# Shaping a nanobody against the RUN domain of human RUN domain-containing protein 3A

Target sequence: DDSSEEFVNFAAILEQILSHRFKACAPAGPVSWFSSDGQRGFWDYIRLACSKVPNNCVSSIENMENISTARAKGRAWIRVALMEKRMSEYITTALRDTRTTRRFYDSGAIMLRDEATILTGMLIGLSAIDFSFCLKGE

Starting nanobody: EVKLVESGGGLVQPGGSLRLSCAASGFTFDILAMGWYRQTPGKQRDLVADIMANGTTRYGDSVKGRFTISRDNTKNTVYLQMNSLKPEDTAVYYCAALDDDPSFDTYWGQGTQVTVSS

Predicted complex (target, then binder):
């Protein structure tokens, strides 16, 4: 069950990591590239950085009914990637695209730290296994 | 050097259709994504639609189901088919492109006026 309290909490932590020092569009600032409603979210970054992942879910997420904002699409992507046990693949691919990552994140962001690649991948892998057991147990 | 040329704007009655096109030239790197934004006086530019090199599309809420974006990668050209037009669609429509060159943010066209009124 992907609505378990443990899954929800872990997904929220991932969202915070992906949002940390993300370059969101200011309310009065220039329109950012790929903003769907005048505000950018980490989904705008993921859809570009992960476009080369084989059989990725980007197109499926973009076509979901009742999911229209970058924030909602980002949350849906986190859920799908964890349930399919592909989060490590997406994050690793995204972090290898240093140019895209620097376009979307300010200096000091967790996603720009060299050590975060190893730690993020390990945490995602371990948590995905734990959440899968939790979901089945409830 | 880098140039985006829009065409297809104009005056149309409510319920009508228009097709916008935008041709990109002068790029020395791959174009990762192309798209359309629109702006009315006194407001910020809003995303209308974009399309990535792999064909993945995205639409703004107010145009979903009415507009269709497509891309001809061999000509670096993007098209926006606009159906069931409403007065609220009246705006200057700008073509935009994002290339693979880290030195540039985003390239913009000069814009083309679309007016929907009786």

The target site combines a loop bearing aromatic W33 and F34, a stretch from R47 to N63 that mixes charges with hydrophobic L48 and V58, and two helical arginines, R99 and R103. Each chain is numbered sequentially, without an antibody scheme, and from here on residues are the binder's unless marked as the target's. All structures and binding effects are predictions and may be mistaken.

## T57->Y + R58->L + L98->V

Problem: What happens when CDR2 gains a ring and loses a charge, while a CDR3 leucine shrinks?

Solution: The modelled interface deteriorates, so the starting design remains the parent. There, R58 forms a salt bridge with target D44, and L98 rests against target W33, F34, L48 and R103. Disturbing these may be costly, but the mutant cannot be placed reliably.

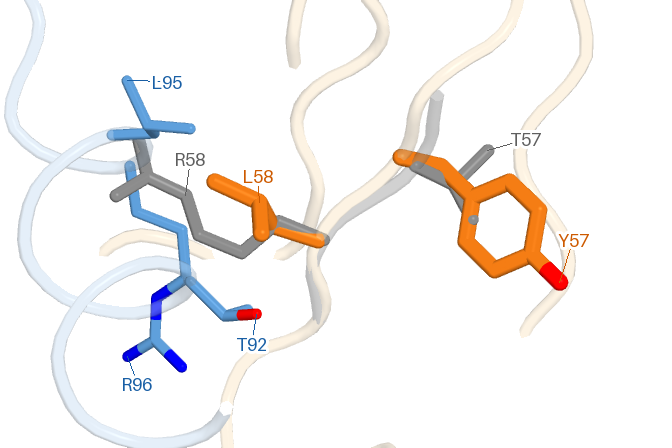
R58->L + T57->Y near target T92, L95 and R96, with the parent overlaid on the new pose (old side chains gray, new orange, target blue). The close-ups each come from a single predicted structure, whose polar contacts are dashed; only those that persist from model to model count as bonds in the text.

## T57->Y + R58->V + A97->Q

Problem: What about valine at 58, with the same tyrosine and a CDR3 glutamine?

Solution: This is expected to hurt, and the parent stays. The pose is uncertain, though valine, like leucine, cannot replace the salt bridge of R58.

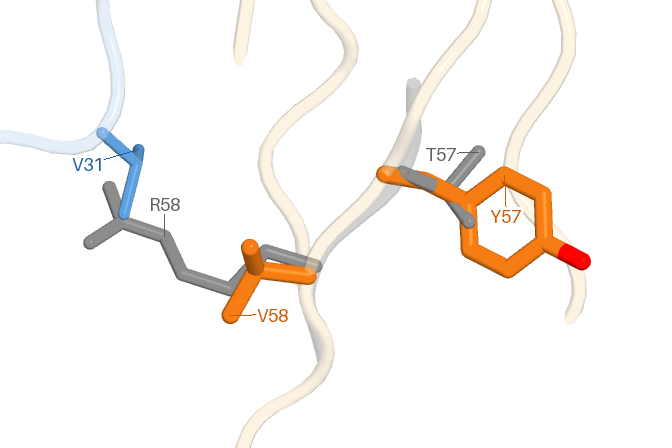
R58->V + T57->Y near target V31, with the parent overlaid on the new pose.

## A33->I + N54->G + D99->E

Problem: How does one mutation in each CDR fare?

Solution: Predicted binding is about unchanged, and the parent stays. Its A33 contacts target W33 and F34, and its D99 backbone bonds to target R103. The mutant's placement is too doubtful for comparison.

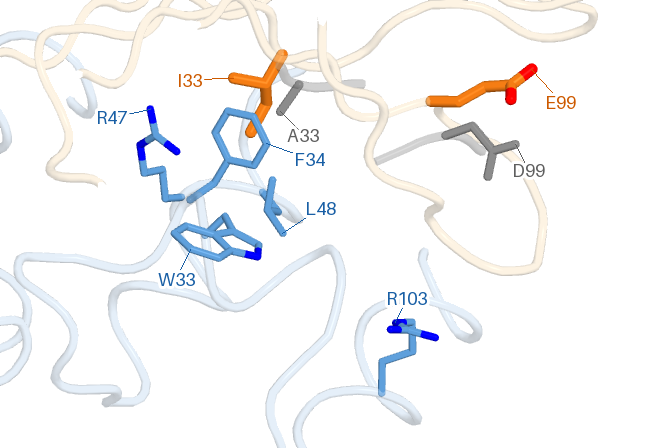
A33->I + D99->E with target W33, F34, L48 and R103.

## M52->T + N54->G + T57->P

Problem: Suppose CDR2 takes two smaller residues and a proline?

Solution: The modelled interface improves slightly, and this mutant becomes the parent. M52 reaches target R47, L48 and S51, whereas T52 keeps only the serine, to which the G54 backbone now hydrogen-bonds. Framework W108 gains target V31, although other contacts are lost. Flexible glycine and rigid proline may together favor a better-fitting loop.

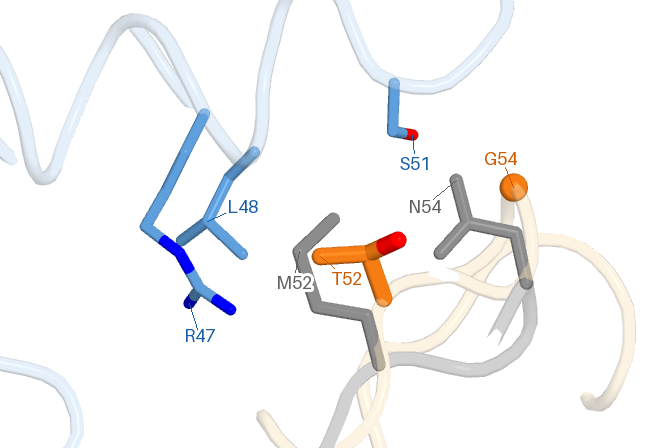
M52->T + N54->G with target R47, L48 and S51.

## A33->I + T56->V + D99->E

Problem: What do branched hydrocarbons in CDR1 and CDR2 do alongside a longer CDR3 acid?

Solution: The set is expected to help, and all three mutations are carried forward. In a shifted pose, I33 nestles against target W33 and L48, which alanine only grazes. V56 keeps threonine's contacts with target V58 and S59, adds target R47 and E62, and makes a backbone hydrogen bond to that arginine. The backbone bond to target R103 passes from position 99 to D100. Fuller nonpolar packing plausibly outweighs the lost salt bridge between R58 and target D44.

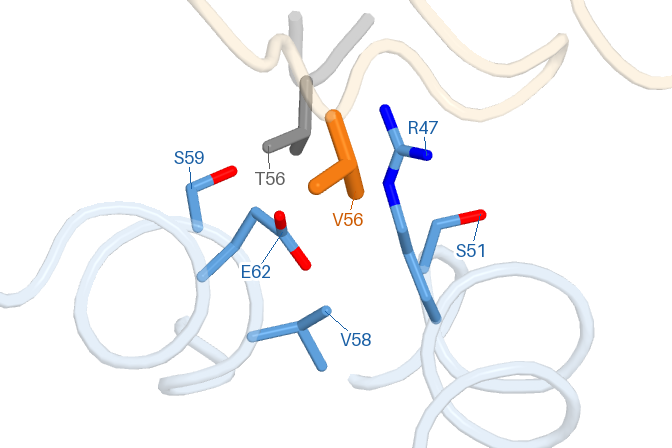
T56->V with target R47, V58, S59 and E62.

## A53->E + P102->E + D105->T

Problem: What if CDR2 gains an acid, while CDR3 gains one and loses another?

Solution: The modelled interface improves, giving a new parent. E53 only brushes target K52, E102 lies loosely by target R99 and R103, and position 105 still has no lasting contact. F104 gains target F34. Acids near basic residues may attract at a distance, but the direct contacts explain little.

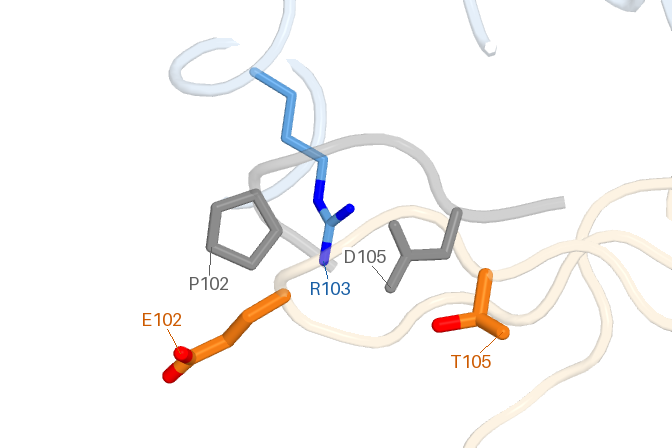
P102->E + D105->T with target R103.

## F29->N + D30->S + V56->T

Problem: How do small polar residues in CDR1 and CDR2 compare?

Solution: They are expected to hurt and are dropped. N29 gains a hydrogen bond to target R99, but T56 retains only target V58 and S59, and P57 loses its backbone bond to target N63. Threonine replaces a valine methyl with a hydroxyl, which may suit this packed spot less well.

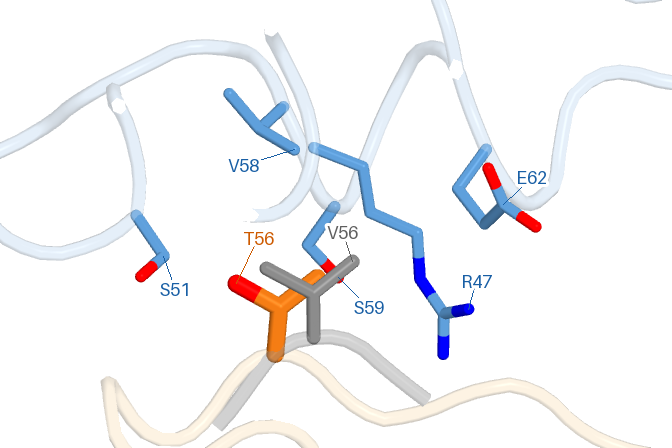
V56->T with target R47, V58, S59 and E62.

## F29->W + D50->E + L98->M

Problem: What follows from a conservative substitution in every CDR?

Solution: The modelled interface deteriorates sharply, and the parent stays. E50 preserves the salt bridge to target R47, M98 still meets target W33 and F34, and W29 leans on target R99. However, V56 loses target R47 and S51. Perhaps the longer side chains displace CDR2.

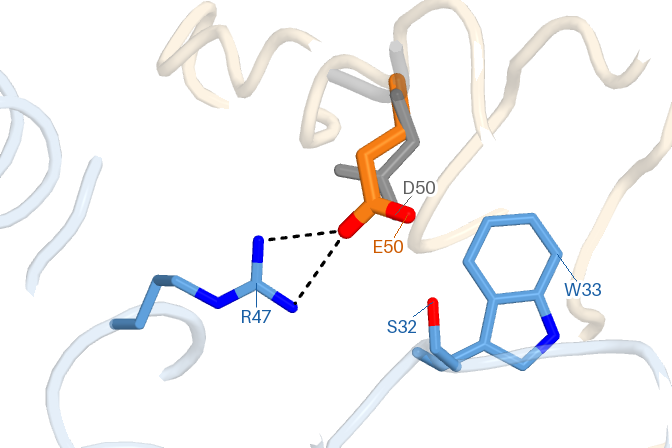
D50->E with target S32, W33 and R47.

## R58->A + Y59->T + F104->Y

Problem: Suppose two CDR2 side chains shrink and a CDR3 ring acquires a hydroxyl?

Solution: This is expected to hurt badly and is not kept. In the parent, R58 hydrogen-bonds to the backbone of target S32, and F104 sits among target C25, F34 and R103. Alanine cannot supply that bond and tyrosine might crowd the ring's niche, but no dependable pose confirms either idea.

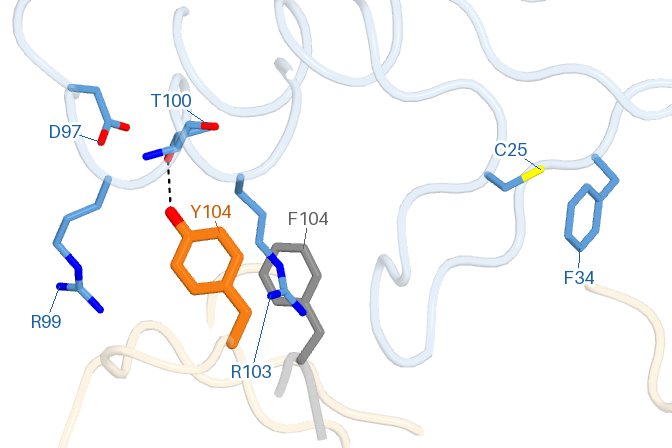
F104->Y with target C25, F34, R99 and R103.

## F29->G + V56->T + P57->A

Problem: What if CDR1 loses a ring while CDR2 takes threonine and alanine?

Solution: The parent stays, because the modelled interface deteriorates. T56 gives up target R47, S51 and E62, and the backbone bond at 57 moves from target N63 to target S59. A new salt bridge from E53 to target K52 apparently cannot compensate.

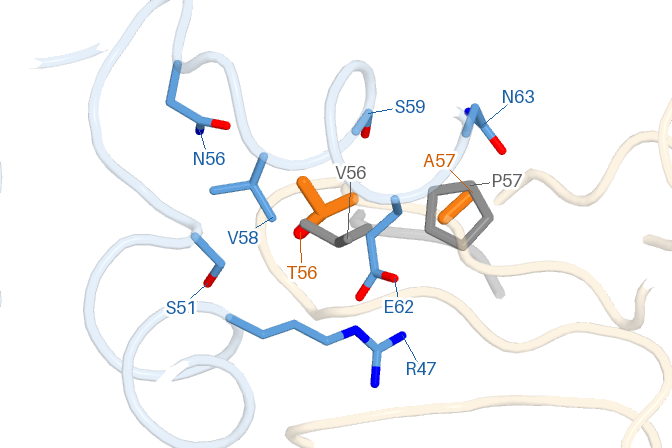
V56->T + P57->A with target R47, S59, E62 and N63.

## F29->W + G54->Q + Y59->T

Problem: How does a larger CDR1 ring fare with bulk redistributed in CDR2?

Solution: The combination is expected to hurt and is set aside. Q54 meets target S51 and K52 more fully than glycine does, while W29 and T59 offer little contact. V56 loses its packing against target R47 and S51, suggesting that one part of the loop gains at another's expense.

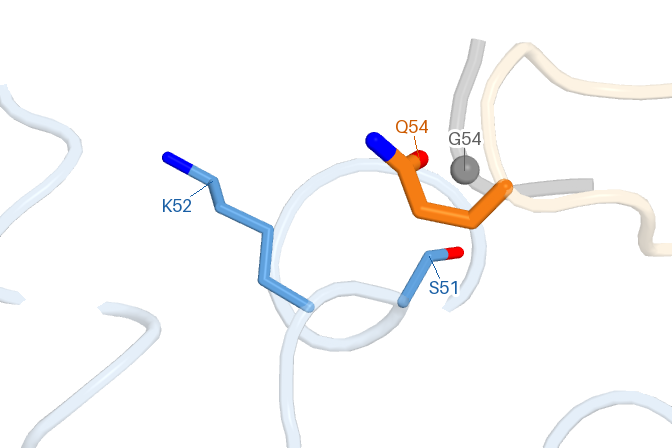
G54->Q with target S51 and K52.

## F29->L + V56->T + P57->A

Problem: What does the CDR2 threonine and alanine pair do with leucine at 29?

Solution: Again the modelled interface deteriorates, and the parent stays. L29 skims target R99 as phenylalanine does, and the A57 backbone bonds to both target S59 and N63. That leaves the reduced contacts of T56, or the loss of proline's rigidity, as likelier causes.

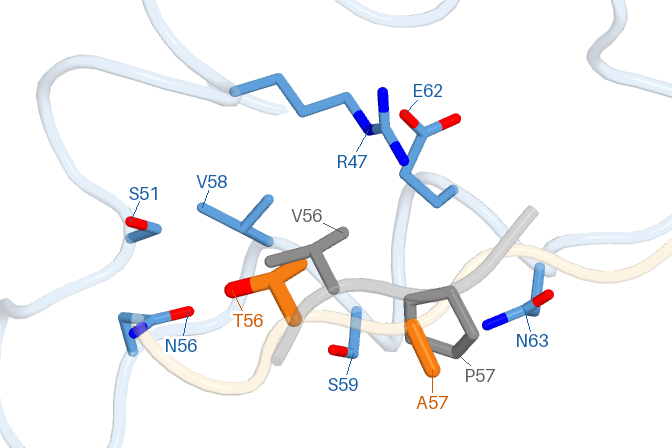
V56->T + P57->A with target R47, V58, S59 and N63.

## T52->L + V56->T + F104->M

Problem: What comes of leucine and threonine in CDR2, plus methionine in CDR3?

Solution: They are expected to hurt greatly and are discarded. The pose moves: L52 loses target L48, T56 loses target R47, and M104 leaves target C25 and F34 for target R99 and T100. I33 and D50 both part from target W33, so disruption around the aromatic loop may explain the severity.

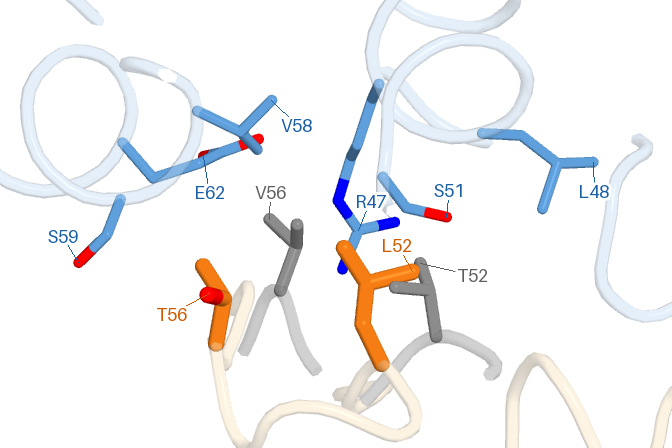
V56->T + T52->L with target R47, L48, S59 and E62.

## F29->G + T52->L + V56->T

Problem: And the same CDR2 pair, with F104 intact and glycine in CDR1?

Solution: The modelled interface deteriorates, though less steeply, and the parent stays. L52 trades target L48 for target S51, and T56 holds only target V58 and S59. The milder loss fits a role for F104, although position 29 also differs.

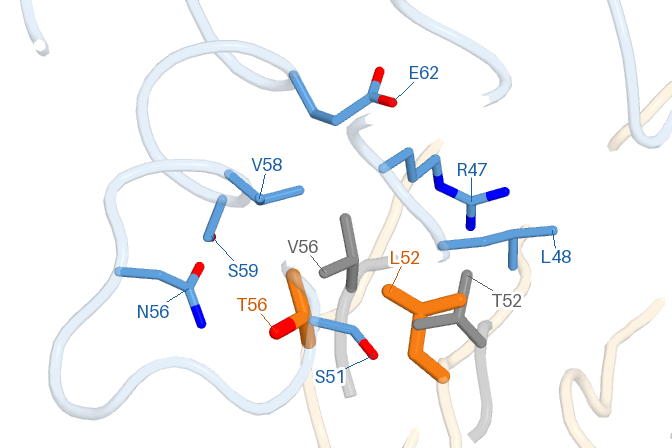
V56->T + T52->L with target R47, L48, S51 and V58.

## G54->N + V56->Q + A97->M

Problem: How do two CDR2 amides and a CDR3 methionine fare?

Solution: This mutant is expected to hurt binding severely and is rejected. Long, polar glutamine may fit poorly where V56 lies against target R47 and V58, but the new contacts cannot be modelled with confidence.

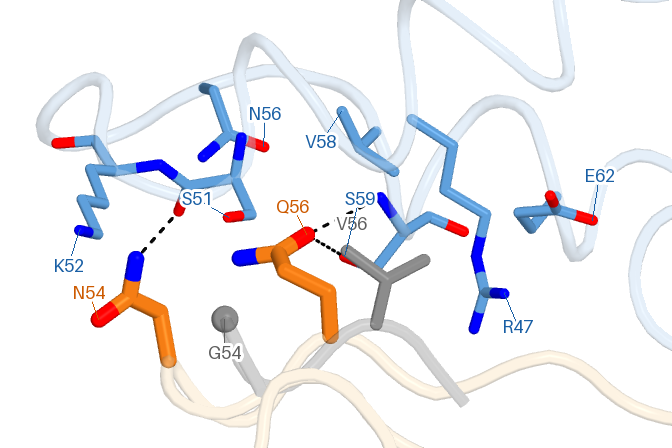
V56->Q + G54->N with target R47, S51, K52 and V58.

## What this target wants

The best design carries A33->I + M52->T + A53->E + N54->G + T56->V + T57->P + D99->E + P102->E + D105->T. Its predicted binding is far better than the starting design's, with moderate confidence in the interface.

Final sequence: EVKLVESGGGLVQPGGSLRLSCAASGFTFDILIMGWYRQTPGKQRDLVADITEGGVPRYGDSVKGRFTISRDNTKNTVYLQMNSLKPEDTAVYYCAALEDDESFTTYWGQGTQVTVSS

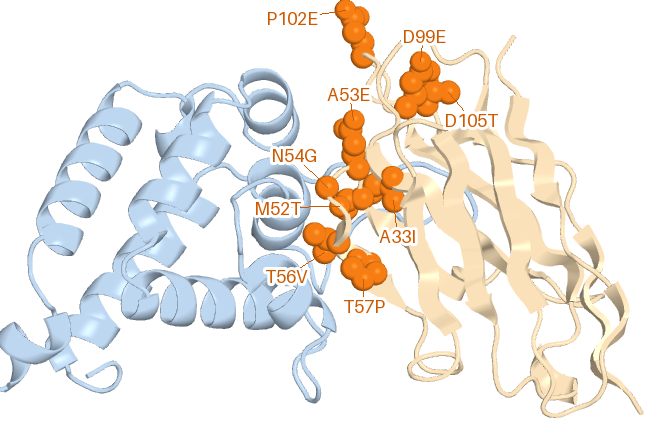
The final complex, with the target pale blue, the binder pale orange and mutated side chains as orange spheres.

The predictions favor hydrophobic cover for target W33 and F34, supplied by I33, A96, L98 and aromatic F104. They also favor acids facing arginines: D50 with target R47, and D100 with target R99 and R103.

In CDR2, they favor compact, nonpolar V56, supported by small T52 and G54, rigid P57 and hydrogen-bonding R58. They argue against polar residues at 56, extra bulk at 50, 52 or 54, and replacing R58 or F104. Extra contacts from 29 or 53 do not rescue mutants that loosen packing at 56. Because mutations always arrive in threes, each single-position preference remains an inference.